A tyrosine on one of the target's helices is the landmark of this site, with a leucine, a methionine and several glutamates nearby. The target is a bacterial HD domain-containing protein, and the binder is a 78-residue minibinder. All structures here are predicted, and every verdict on binding is computed from their interfaces rather than measured.

Target sequence: MILEKEIQFILALDALKKVDRRNFNLEDSRRENTAEHSWQIVVFAQVLLPYAKNTDQIDLLRVIRMLSIHDVVEIEAGDTFIFDESGMTGKYERELQAAKNTFGILDEPLNSDFLNLWMEFEAEETPDAIFACAVDRIMPFLLNVYGSSKSWTEAGVKVAQVENVVGTAVKKASTELGEAFDILLKKAFEEGKLVD

Starting binder: HSSSSSSDSEDDFVERMFDFIRRRFRRRANGDDDADDEDDAEFRRAIREARAAGVNEDVIAFARKAYRDADDDLDDVL

Computed backbone of the complex, before any changes:
């Protein structure tokens, strides 16, 4: 059947609508799902582009493509991979196998194109990946700061952890975003959303 | 640009990469930190060989990240 692999691929992504993230939606008591996260950050990348370091080196279309598929691995990484009983299987190996399985539904060149975009995102070395990573990480931070922060309080998240994971990434990508992050992190701590 | 045997080289490199990561993970789990220098040198050689064979730089960058971050636990914050 014409388009059989393409239809199979896009239907497989429907599962992302049921993969919950740890953070909550802004005013809703339910957790954000992975599909809606992926949509929101695609929009936010466009909004934040003028504030990126090295804006001249950023291909916005490539960033949008990267963000749109970066969490496809979540379909399988926790559900379809069995831990090696010897404990030898790591996070990156499980996620790479998940990426290969899902993108591998498609024929070349798109199979390899998507896989390489995902690898670029995970490596966080190119200007596109550095910017994409910052957008991806700042989004759940903003939802916690302006929303319930329940995911932080449930886990006892420390200021240093947020600085290390989110702060480092956004400051690498944008001076302005880093400044906003510092202000908002301090505010969140003063409001009791994070511990020292 | 239809012809490419580089995907076979990339597949071989990826398998070697995860073999290195699994060995390092196992040695760290057993407290054998002295083997890290030998593993690091072997991994750097594998990187040089992959680059010379024309493996995609995105794949090489991914391998470096995965090797360096094998014990990293970032999921709890995001």
């Amino acid at each position: 059947m014409i388009l059989e692999k393409e239809i199979q691929f896009i239907l497989a992504l429907d599962a992302l609508k049921k993969v919950d993230r740890r953070n909550f939606n802004l005013e809703d008591s339910r957790r954000e799902n992975t599909a809606e996260h992926s949509w929101q950050i695609v929009v936010f990348a466009q909004v934040l582009l003028p504030y990126a370091k090295n804006t001249d080196q950023i291909d916005l279309l490539r960033v949008i493509r990267m963000l749109s598929i970066h969490d496809v691995v979540e379909i399988e990484a926790g559900d379809t991979f069995i831990f090696d009983e010897s404990g030898m299987t790591g996070k990156y190996e499980r996620e790479l196998q998940a990426a290969k399985n899902t993108f591998g539904i498609l024929d070349e060149p798109l199979n390899s194109d998507f896989l390489n975009l995902w690898m670029e995102f995970e490596a966080e070395e190119t200007p596109d990946a550095i910017f994409a990573c910052a957008v991806d990480r700042i989004m759940p931070f903003l939802l916690n700061v302006y929303g319930s922060s329940k995911s932080w309080t449930e886990a006892g998240v420390k200021v240093a952890q947020v600085e290390n994971v989110v702060g480092t990434a956004v400051k690498k990508a944008s001076t302005e975003l880093g400044e906003a992050f510092d202000i908002l992190l301090k505010k969140a701590f003063e409001e009791g959303k994070l511990v020292d | 640009h239809s012809s490419s045997s580089s995907s076979d080289s990339e597949d071989d490199f990826v398998e070697r990469m995860f073999d290195f990561i699994r060995r390092r993970f196992r040695r760290r789990a057993n407290g054998d930190d002295d083997a890290d220098d030998e593993d690091d040198a072997e991994f750097r050689r594998a990187i040089r060989e992959a680059r010379a064979a024309g493996v995609n730089e995105d794949v090489i960058a991914f391998a470096r990240k995965a090797y360096r971050d094998a014990d990293d636990d970032l999921d709890d914050v995001l």

At the start, that tyrosine, the target's Tyr92, is surrounded by Phe18 from the binder's first helix and Phe62, Lys65, Ala66 and Asp69 from its third. The binder's C-terminal tail reaches a separate patch around the target's Val165. Every change below is made to the binder, and each design is built on and compared with the best design so far.

## Design 1: positions 22 and 25

Arg22Tyr/Phe25Leu is predicted to impair binding. In the binder's first helix, Arg22 forms a salt bridge with the target's Glu93, while Phe25 only grazes the target's Met88. The changed binder cannot be placed on the target with confidence, so there are no reliable new contacts to explain the result. The starting design stays.

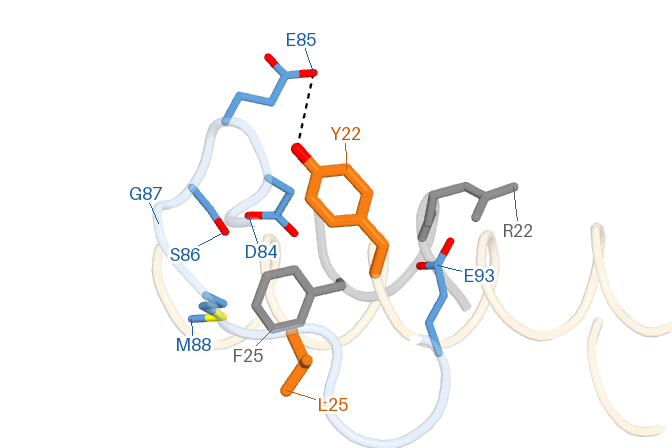
Arg22Tyr/Phe25Leu near the target's Met88 and Glu93, with old side chains in gray, new ones in orange and target residues in blue. In every panel, a dashed line is a polar contact in that particular model; the discussion ignores those that don't recur across predictions.

## Design 2: positions 58 and 66

Asp58Val/Ala66Lys is predicted to strengthen binding greatly. Asp58, in the third helix, sits close to the like charge of the target's Glu120. Valine removes that repulsion and packs against the target's Asn116, Met119 and Glu120. Lys66 keeps alanine's contact with target Tyr92 and reaches on to a salt bridge with Glu122. Both changes plausibly suit this acidic surface, though their shares cannot be separated. This becomes the best design so far.

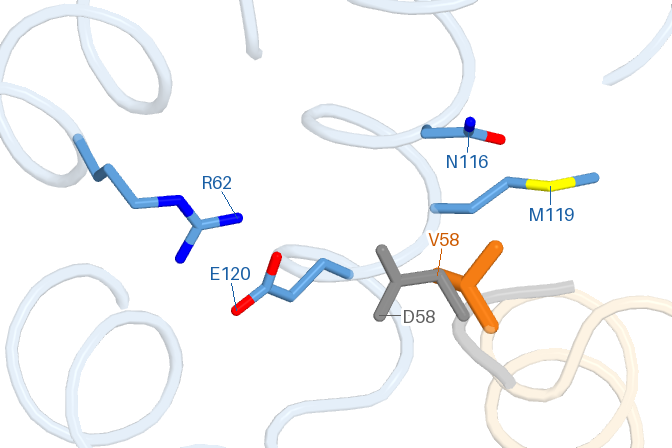
Asp58Val with the target's Asn116, Met119 and Glu120.

## Design 3: positions 25 and 73

With Phe25Gln/Asp73Pro, predicted affinity is higher. Phe25 rests against Ser86 in a target loop, whereas glutamine hydrogen-bonds to the target's Thr89, perhaps a better match for this polar edge. Asp73 has no lasting contact, and Pro73 only brushes target Met88, though proline may stiffen the tail. Elsewhere, the binder's Asp11 gains a salt bridge to Lys100, Asp75 a hydrogen bond to Gln161, and Leu78 a contact with Val166. Both changes are carried forward.

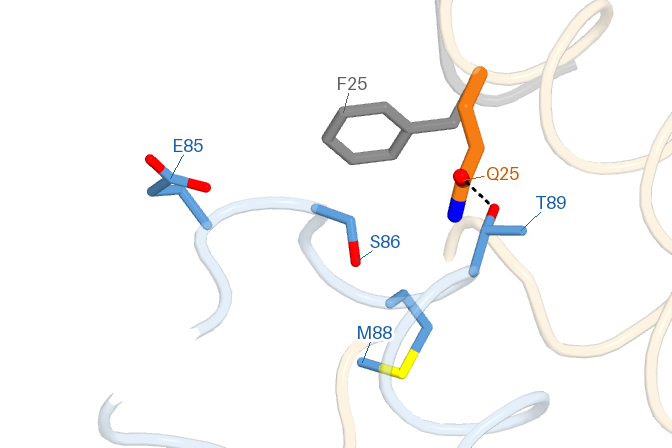
Phe25Gln beside the target's Ser86, Met88 and Thr89.

## Design 4: positions 69 and 77

Asp69Tyr/Val77Leu is predicted to be deleterious. Position 69 hardly meets the target's Tyr92 with either side chain. In the tail, Val77 packs on the target's Val157 and Gln161 and makes a backbone hydrogen bond to Trp152. Leucine keeps Gln161 but trades the other partners for Phe83, which suggests that the tail shifts to accommodate it. Design 3 remains the best design so far.

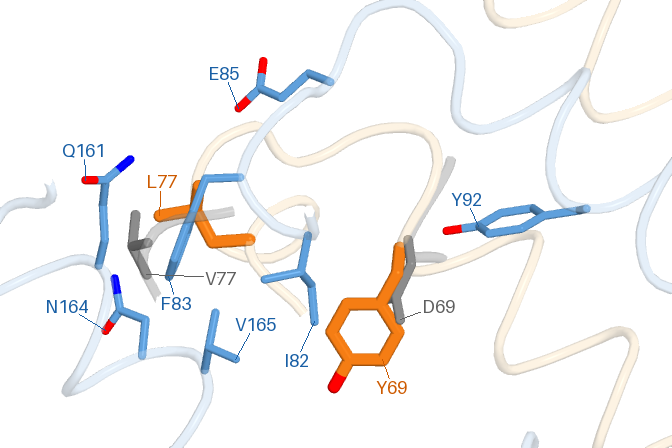
Asp69Tyr/Val77Leu near the target's Phe83, Tyr92 and Gln161, with the old binder laid onto the new pose.

## Design 5: positions 69 and 78

Predicted binding is reduced with Asp69Tyr/Leu78Arg. Tyr69 gains a backbone hydrogen bond to the target's Tyr92. Leu78, the binder's terminal residue, lies against the target's nonpolar Pro140, Phe141 and Val166, and arginine gives these up for a salt bridge with Asp136. An exposed ion pair competes with water and may not repay the lost hydrophobic packing. Neither change is kept.

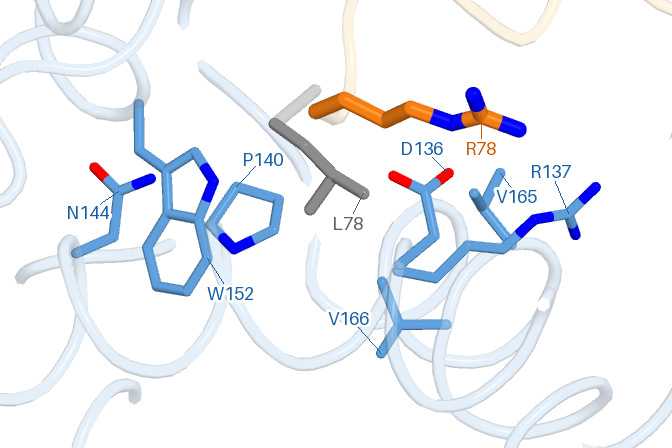
Leu78Arg among the target's Asp136, Pro140 and Val166.

## Design 6: positions 66 and 76

Lys66Trp/Asp76Tyr is predicted to weaken binding. Trp66 packs on the target's Tyr92, Leu96 and Trp118, with a hydrogen bond to Glu122 replacing lysine's salt bridge. Tyr76 retains the backbone hydrogen bond to the target's own Arg22 and adds contacts with Gln161. However, the binder's Asp11, Asp75 and Leu78 lose the contacts gained in design 3, so the large rings may fit at their neighbors' expense. Design 3 stands.

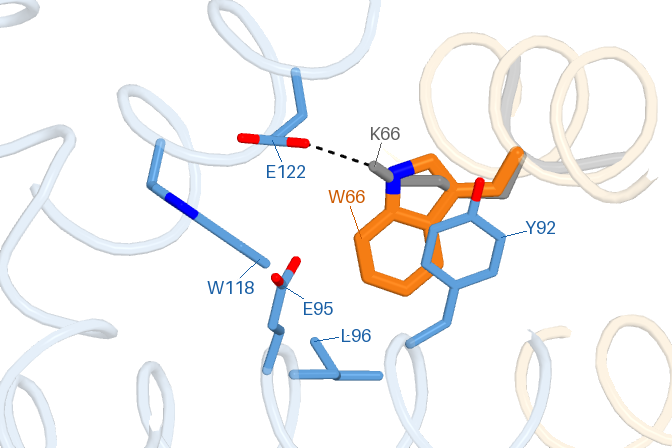
Lys66Trp with the target's Tyr92, Leu96, Trp118 and Glu122.

## Design 7: positions 58 and 78

For Val58Leu/Leu78Phe, predicted affinity is lower. Leu58 meets the same target residues as valine, and Phe78 adds the target's Trp152 to leucine's partners. These local contacts do not explain the decline. The cost may lie elsewhere, since the binder's Gln25 and Asp75 lose their hydrogen bonds and Asp11 its salt bridge. Both changes are dropped.

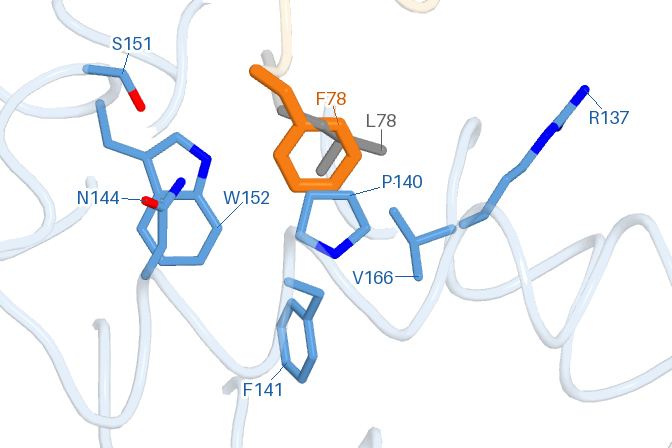
Leu78Phe against the target's Pro140, Phe141, Trp152 and Val166.

## Design 8: positions 58 and 78

Val58Met/Leu78Val is predicted to impair binding severely. Met58 holds on to the target's Met119 and Glu120 but not Asn116. The shorter Val78 leaves Pro140, Phe141 and Val166 for the target's Gln161, Val162 and Val165, and the backbone hydrogen bonds of binder residues 76 and 77 disappear. Leucine's reach may help seat the whole tail, although Met58 could share the blame. Design 3 is retained.

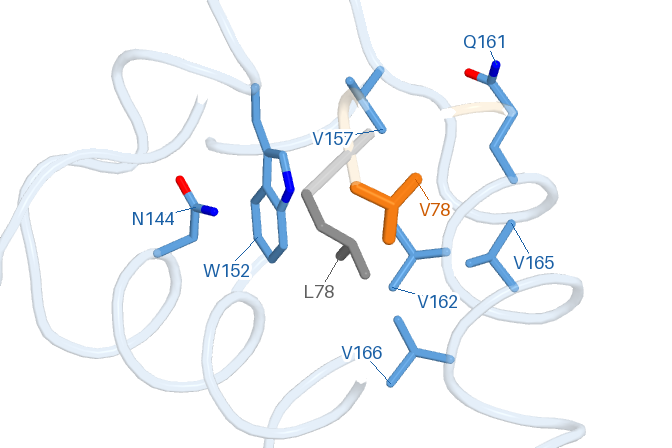
Leu78Val near the target's Gln161, Val162, Val165 and Val166.

## Design 9: positions 18 and 75

Phe18Leu/Asp75Glu is predicted to be deleterious. The ring of Phe18 spans Thr89, Tyr92, Glu93 and Leu96 along a target helix, while leucine reaches only Glu93. The binder's Val14 and Ile21 pick up Leu96 and Tyr92, apparently without making up the difference. Because Glu75 preserves aspartate's hydrogen bond to target Gln161, losing the ring is the likelier cause. The pair is not carried forward.

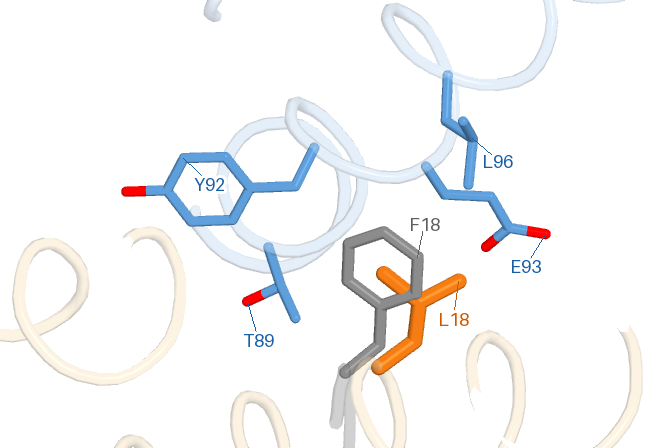
Phe18Leu facing the target's Thr89, Tyr92, Glu93 and Leu96.

## Design 10: positions 56 and 77

Asn56Ser/Val77Ser leaves predicted binding essentially unchanged. The binder's loop residue 56 loses only a faint contact with the target's Asn116. Ser77 abandons valine's partners and instead packs against and hydrogen-bonds to the target's Arg22, while the binder's Leu78 takes over Val157 and Gln161. The tail seems able to settle in another, comparable arrangement. Design 3 is still the best design so far.

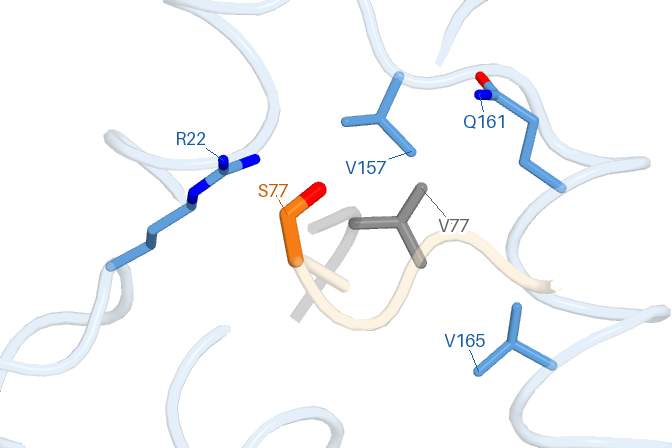
Val77Ser with the target's Arg22, Val157 and Gln161.

## Design 11: positions 20 and 22

With Phe20His/Arg22Asp, predicted affinity is much lower. The binder's Arg22 packs on the target's Thr89 and pairs with Glu93. Aspartate hydrogen-bonds to the backbone of target Gly90 but brings a negative charge close to Glu93, a likely source of repulsion. Position 20 has no steady target contact before or after, though histidine could affect the binder's own fold. Neither change is kept.

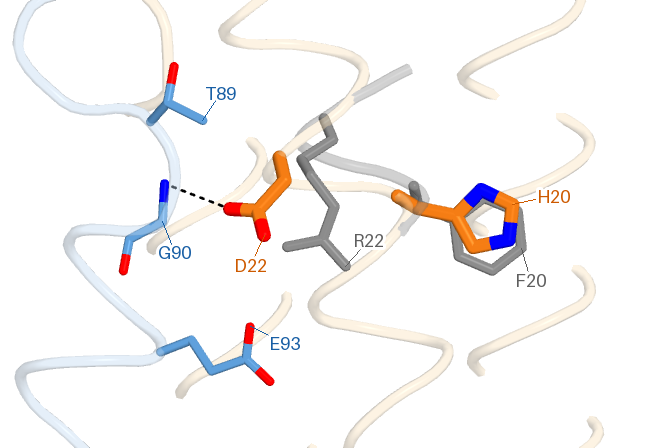
Phe20His/Arg22Asp, shown with the target's Thr89, Gly90 and Glu93.

## Design 12: positions 22 and 68

Arg22Glu/Arg68Lys is predicted to be roughly neutral. Glu22 loses arginine's contacts and makes no steady new ones, and position 68 stays clear of the target with either residue. The salt bridge to the target's Glu93 therefore looks dispensable. If position 22 contributes to the fall in design 11, the trouble is probably an acid held close to Glu93, which the longer glutamate avoids. Design 3 stays.

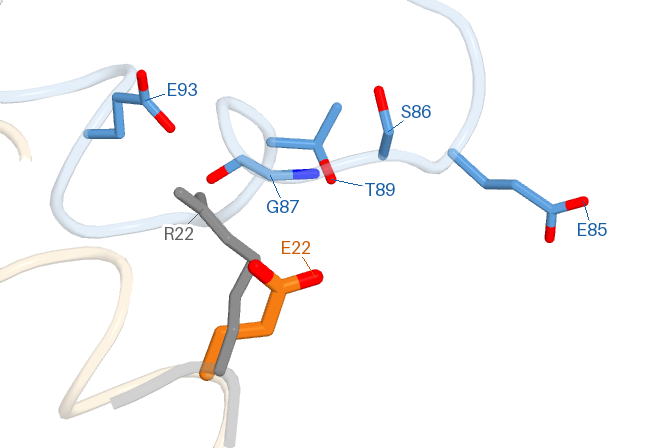
Arg22Glu near the target's Thr89 and Glu93.

## Design 13: positions 65 and 74

Lys65Asn/Leu74Ile is predicted to weaken binding. Lys65 packs on the target's Ala123 and Glu124 and forms a salt bridge with the latter, despite lying near the positive Arg137. Asparagine keeps Ala123 and hydrogen-bonds to the target backbone at Glu122 and Ala123, but may lack the reach and charge this spot favors. Ile74 firms up a light contact with target Val165, while the binder's Leu78 loses Val166. Both changes are discarded.

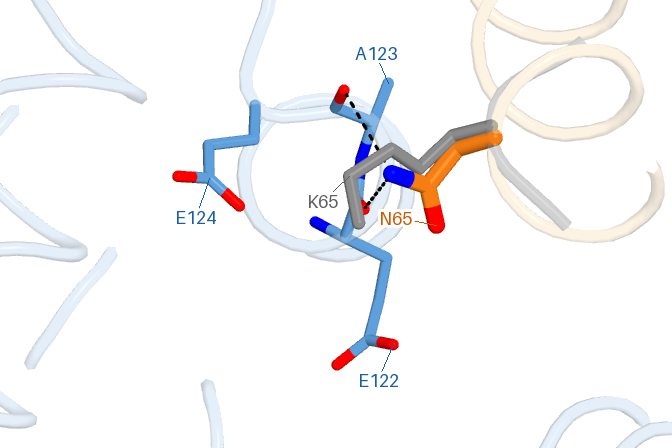
Lys65Asn beside the target's Glu122, Ala123 and Glu124.

## Design 14: positions 15 and 66

Glu15Ala/Lys66Ile is predicted to improve binding. Position 15 has no steady target contact either way, though alanine may stabilize the first helix. Ile66 gives up the salt bridge to the target's Glu122 and packs only on Tyr92. Around it, the binder's Phe62 regains its packing on that tyrosine, and Lys65 and Asp69 hydrogen-bond to it. A compact nonpolar side chain may let these neighbors close in, as lysine and tryptophan do not. This is now the best design so far.

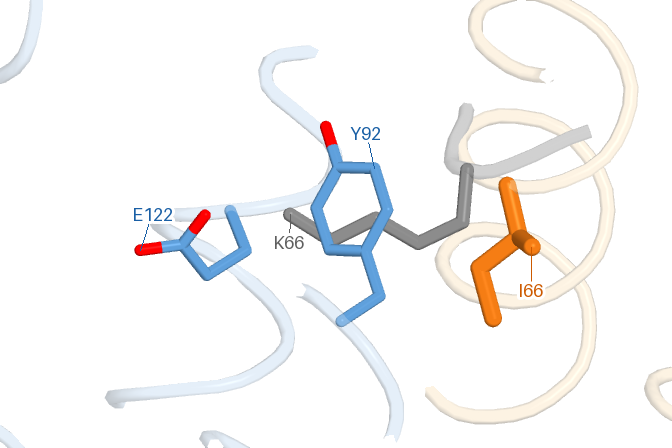
Lys66Ile with the target's Tyr92 and Glu122.

## Design 15: positions 68 and 70

Predicted binding is reduced by Arg68Asn/Ala70Glu. Arg68 skims the target's Ala123 and Glu125, Ala70 skims Thr89, and neither replacement keeps a steady contact. The binder's Lys65 switches from its hydrogen bond with Tyr92 to a salt bridge with Glu124, and Leu74 moves from Gly87 and Lys91 to Val165. The effect may thus be indirect, through the seating of the third helix and tail. Design 14 stands.

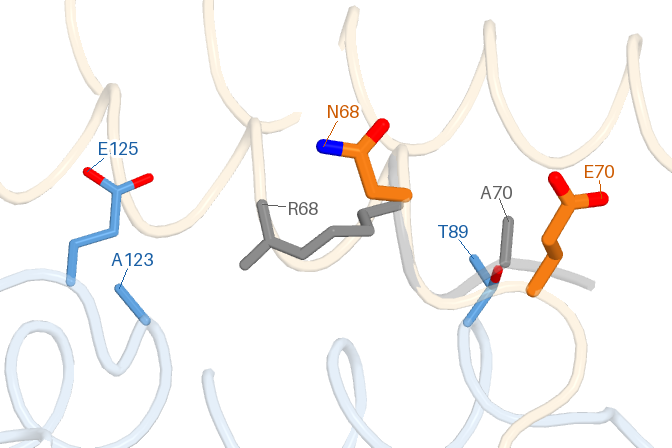
Arg68Asn/Ala70Glu near the target's Thr89, Ala123 and Glu125.

## Design 16: positions 69 and 75

Asp69Tyr/Asp75Phe is predicted to impair binding. Phe75 packs on the target's Gln161 and Val165, where aspartate makes only glancing contact with Gln161. But Asp69 now packs on and hydrogen-bonds to target Tyr92, while Tyr69 merely brushes it and Met88, and the binder's Lys65 also loses its bond to Tyr92. Asp69Tyr accompanies a predicted decline each time it appears, which makes it suspect, although it is never tested alone. Neither change is kept.

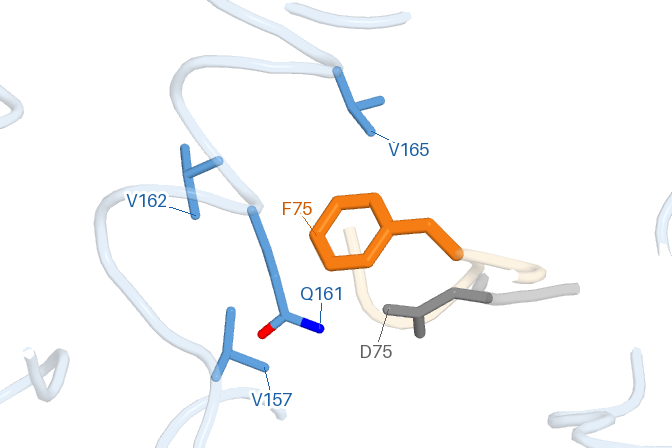
Asp75Phe beside the target's Gln161 and Val165.

## Design 17: positions 18 and 70

Phe18Gln/Ala70Ser is predicted to be strongly deleterious. Like leucine before it, Gln18 contacts only the target's Glu93, giving up the ring's packing on Thr89 and Tyr92. Ser70 loses a slight touch on Thr89, and the binder's Lys65 again lets go of Tyr92. Together with design 9, this suggests that position 18 needs a broad nonpolar face. Both changes are dropped.

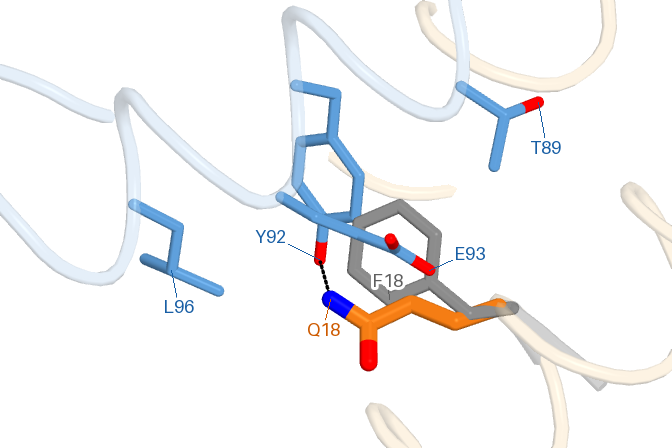
Phe18Gln facing the target's Thr89, Tyr92, Glu93 and Leu96.

## What the predictions favor

Design 14 is the best overall, with a confidently modelled interface and much higher predicted affinity than the start. It carries Glu15Ala/Phe25Gln/Asp58Val/Ala66Ile/Asp73Pro.

Final binder: HSSSSSSDSEDDFVARMFDFIRRRQRRRANGDDDADDEDDAEFRRAIREARAAGVNEVVIAFARKIYRDADDPLDDVL

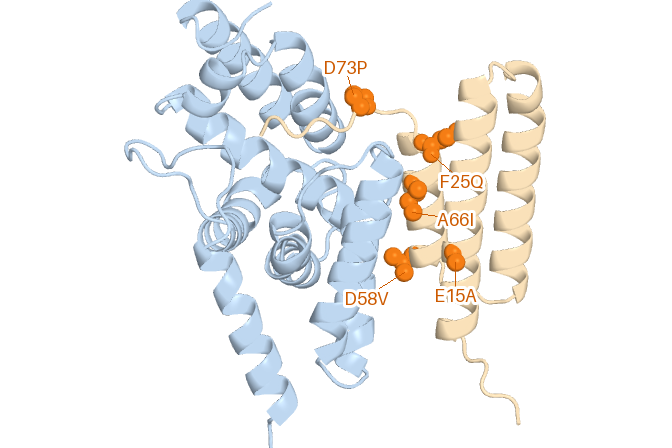
The final complex, with the target in pale blue, the binder in pale orange and side chains that differ from the start as orange spheres.

Because the changes come in pairs, single-position preferences remain inferences. Above all, the predictions favor enclosing the target's Tyr92, with aromatic rings at binder positions 18 and 62, a compact hydrophobic isoleucine at 66, and lysine at 65 and aspartate at 69 for hydrogen bonds. They also favor valine at binder position 58 against the target's Met119 and Glu120, polar glutamine at 25 beside Thr89, and leucine at 78 on Pro140, Val165 and Val166.

Binder positions 22 and 77 tolerate some substitutions, and the salt bridges to the target's Glu93 and Glu122 appear optional. The predictions argue against holding an acid close to the target's Glu93 or Glu120, removing the ring at binder position 18, shortening or charging the side chain at 78, and adding bulky rings at 66 or 69, where they may disturb the binder's fit around the target's Tyr92.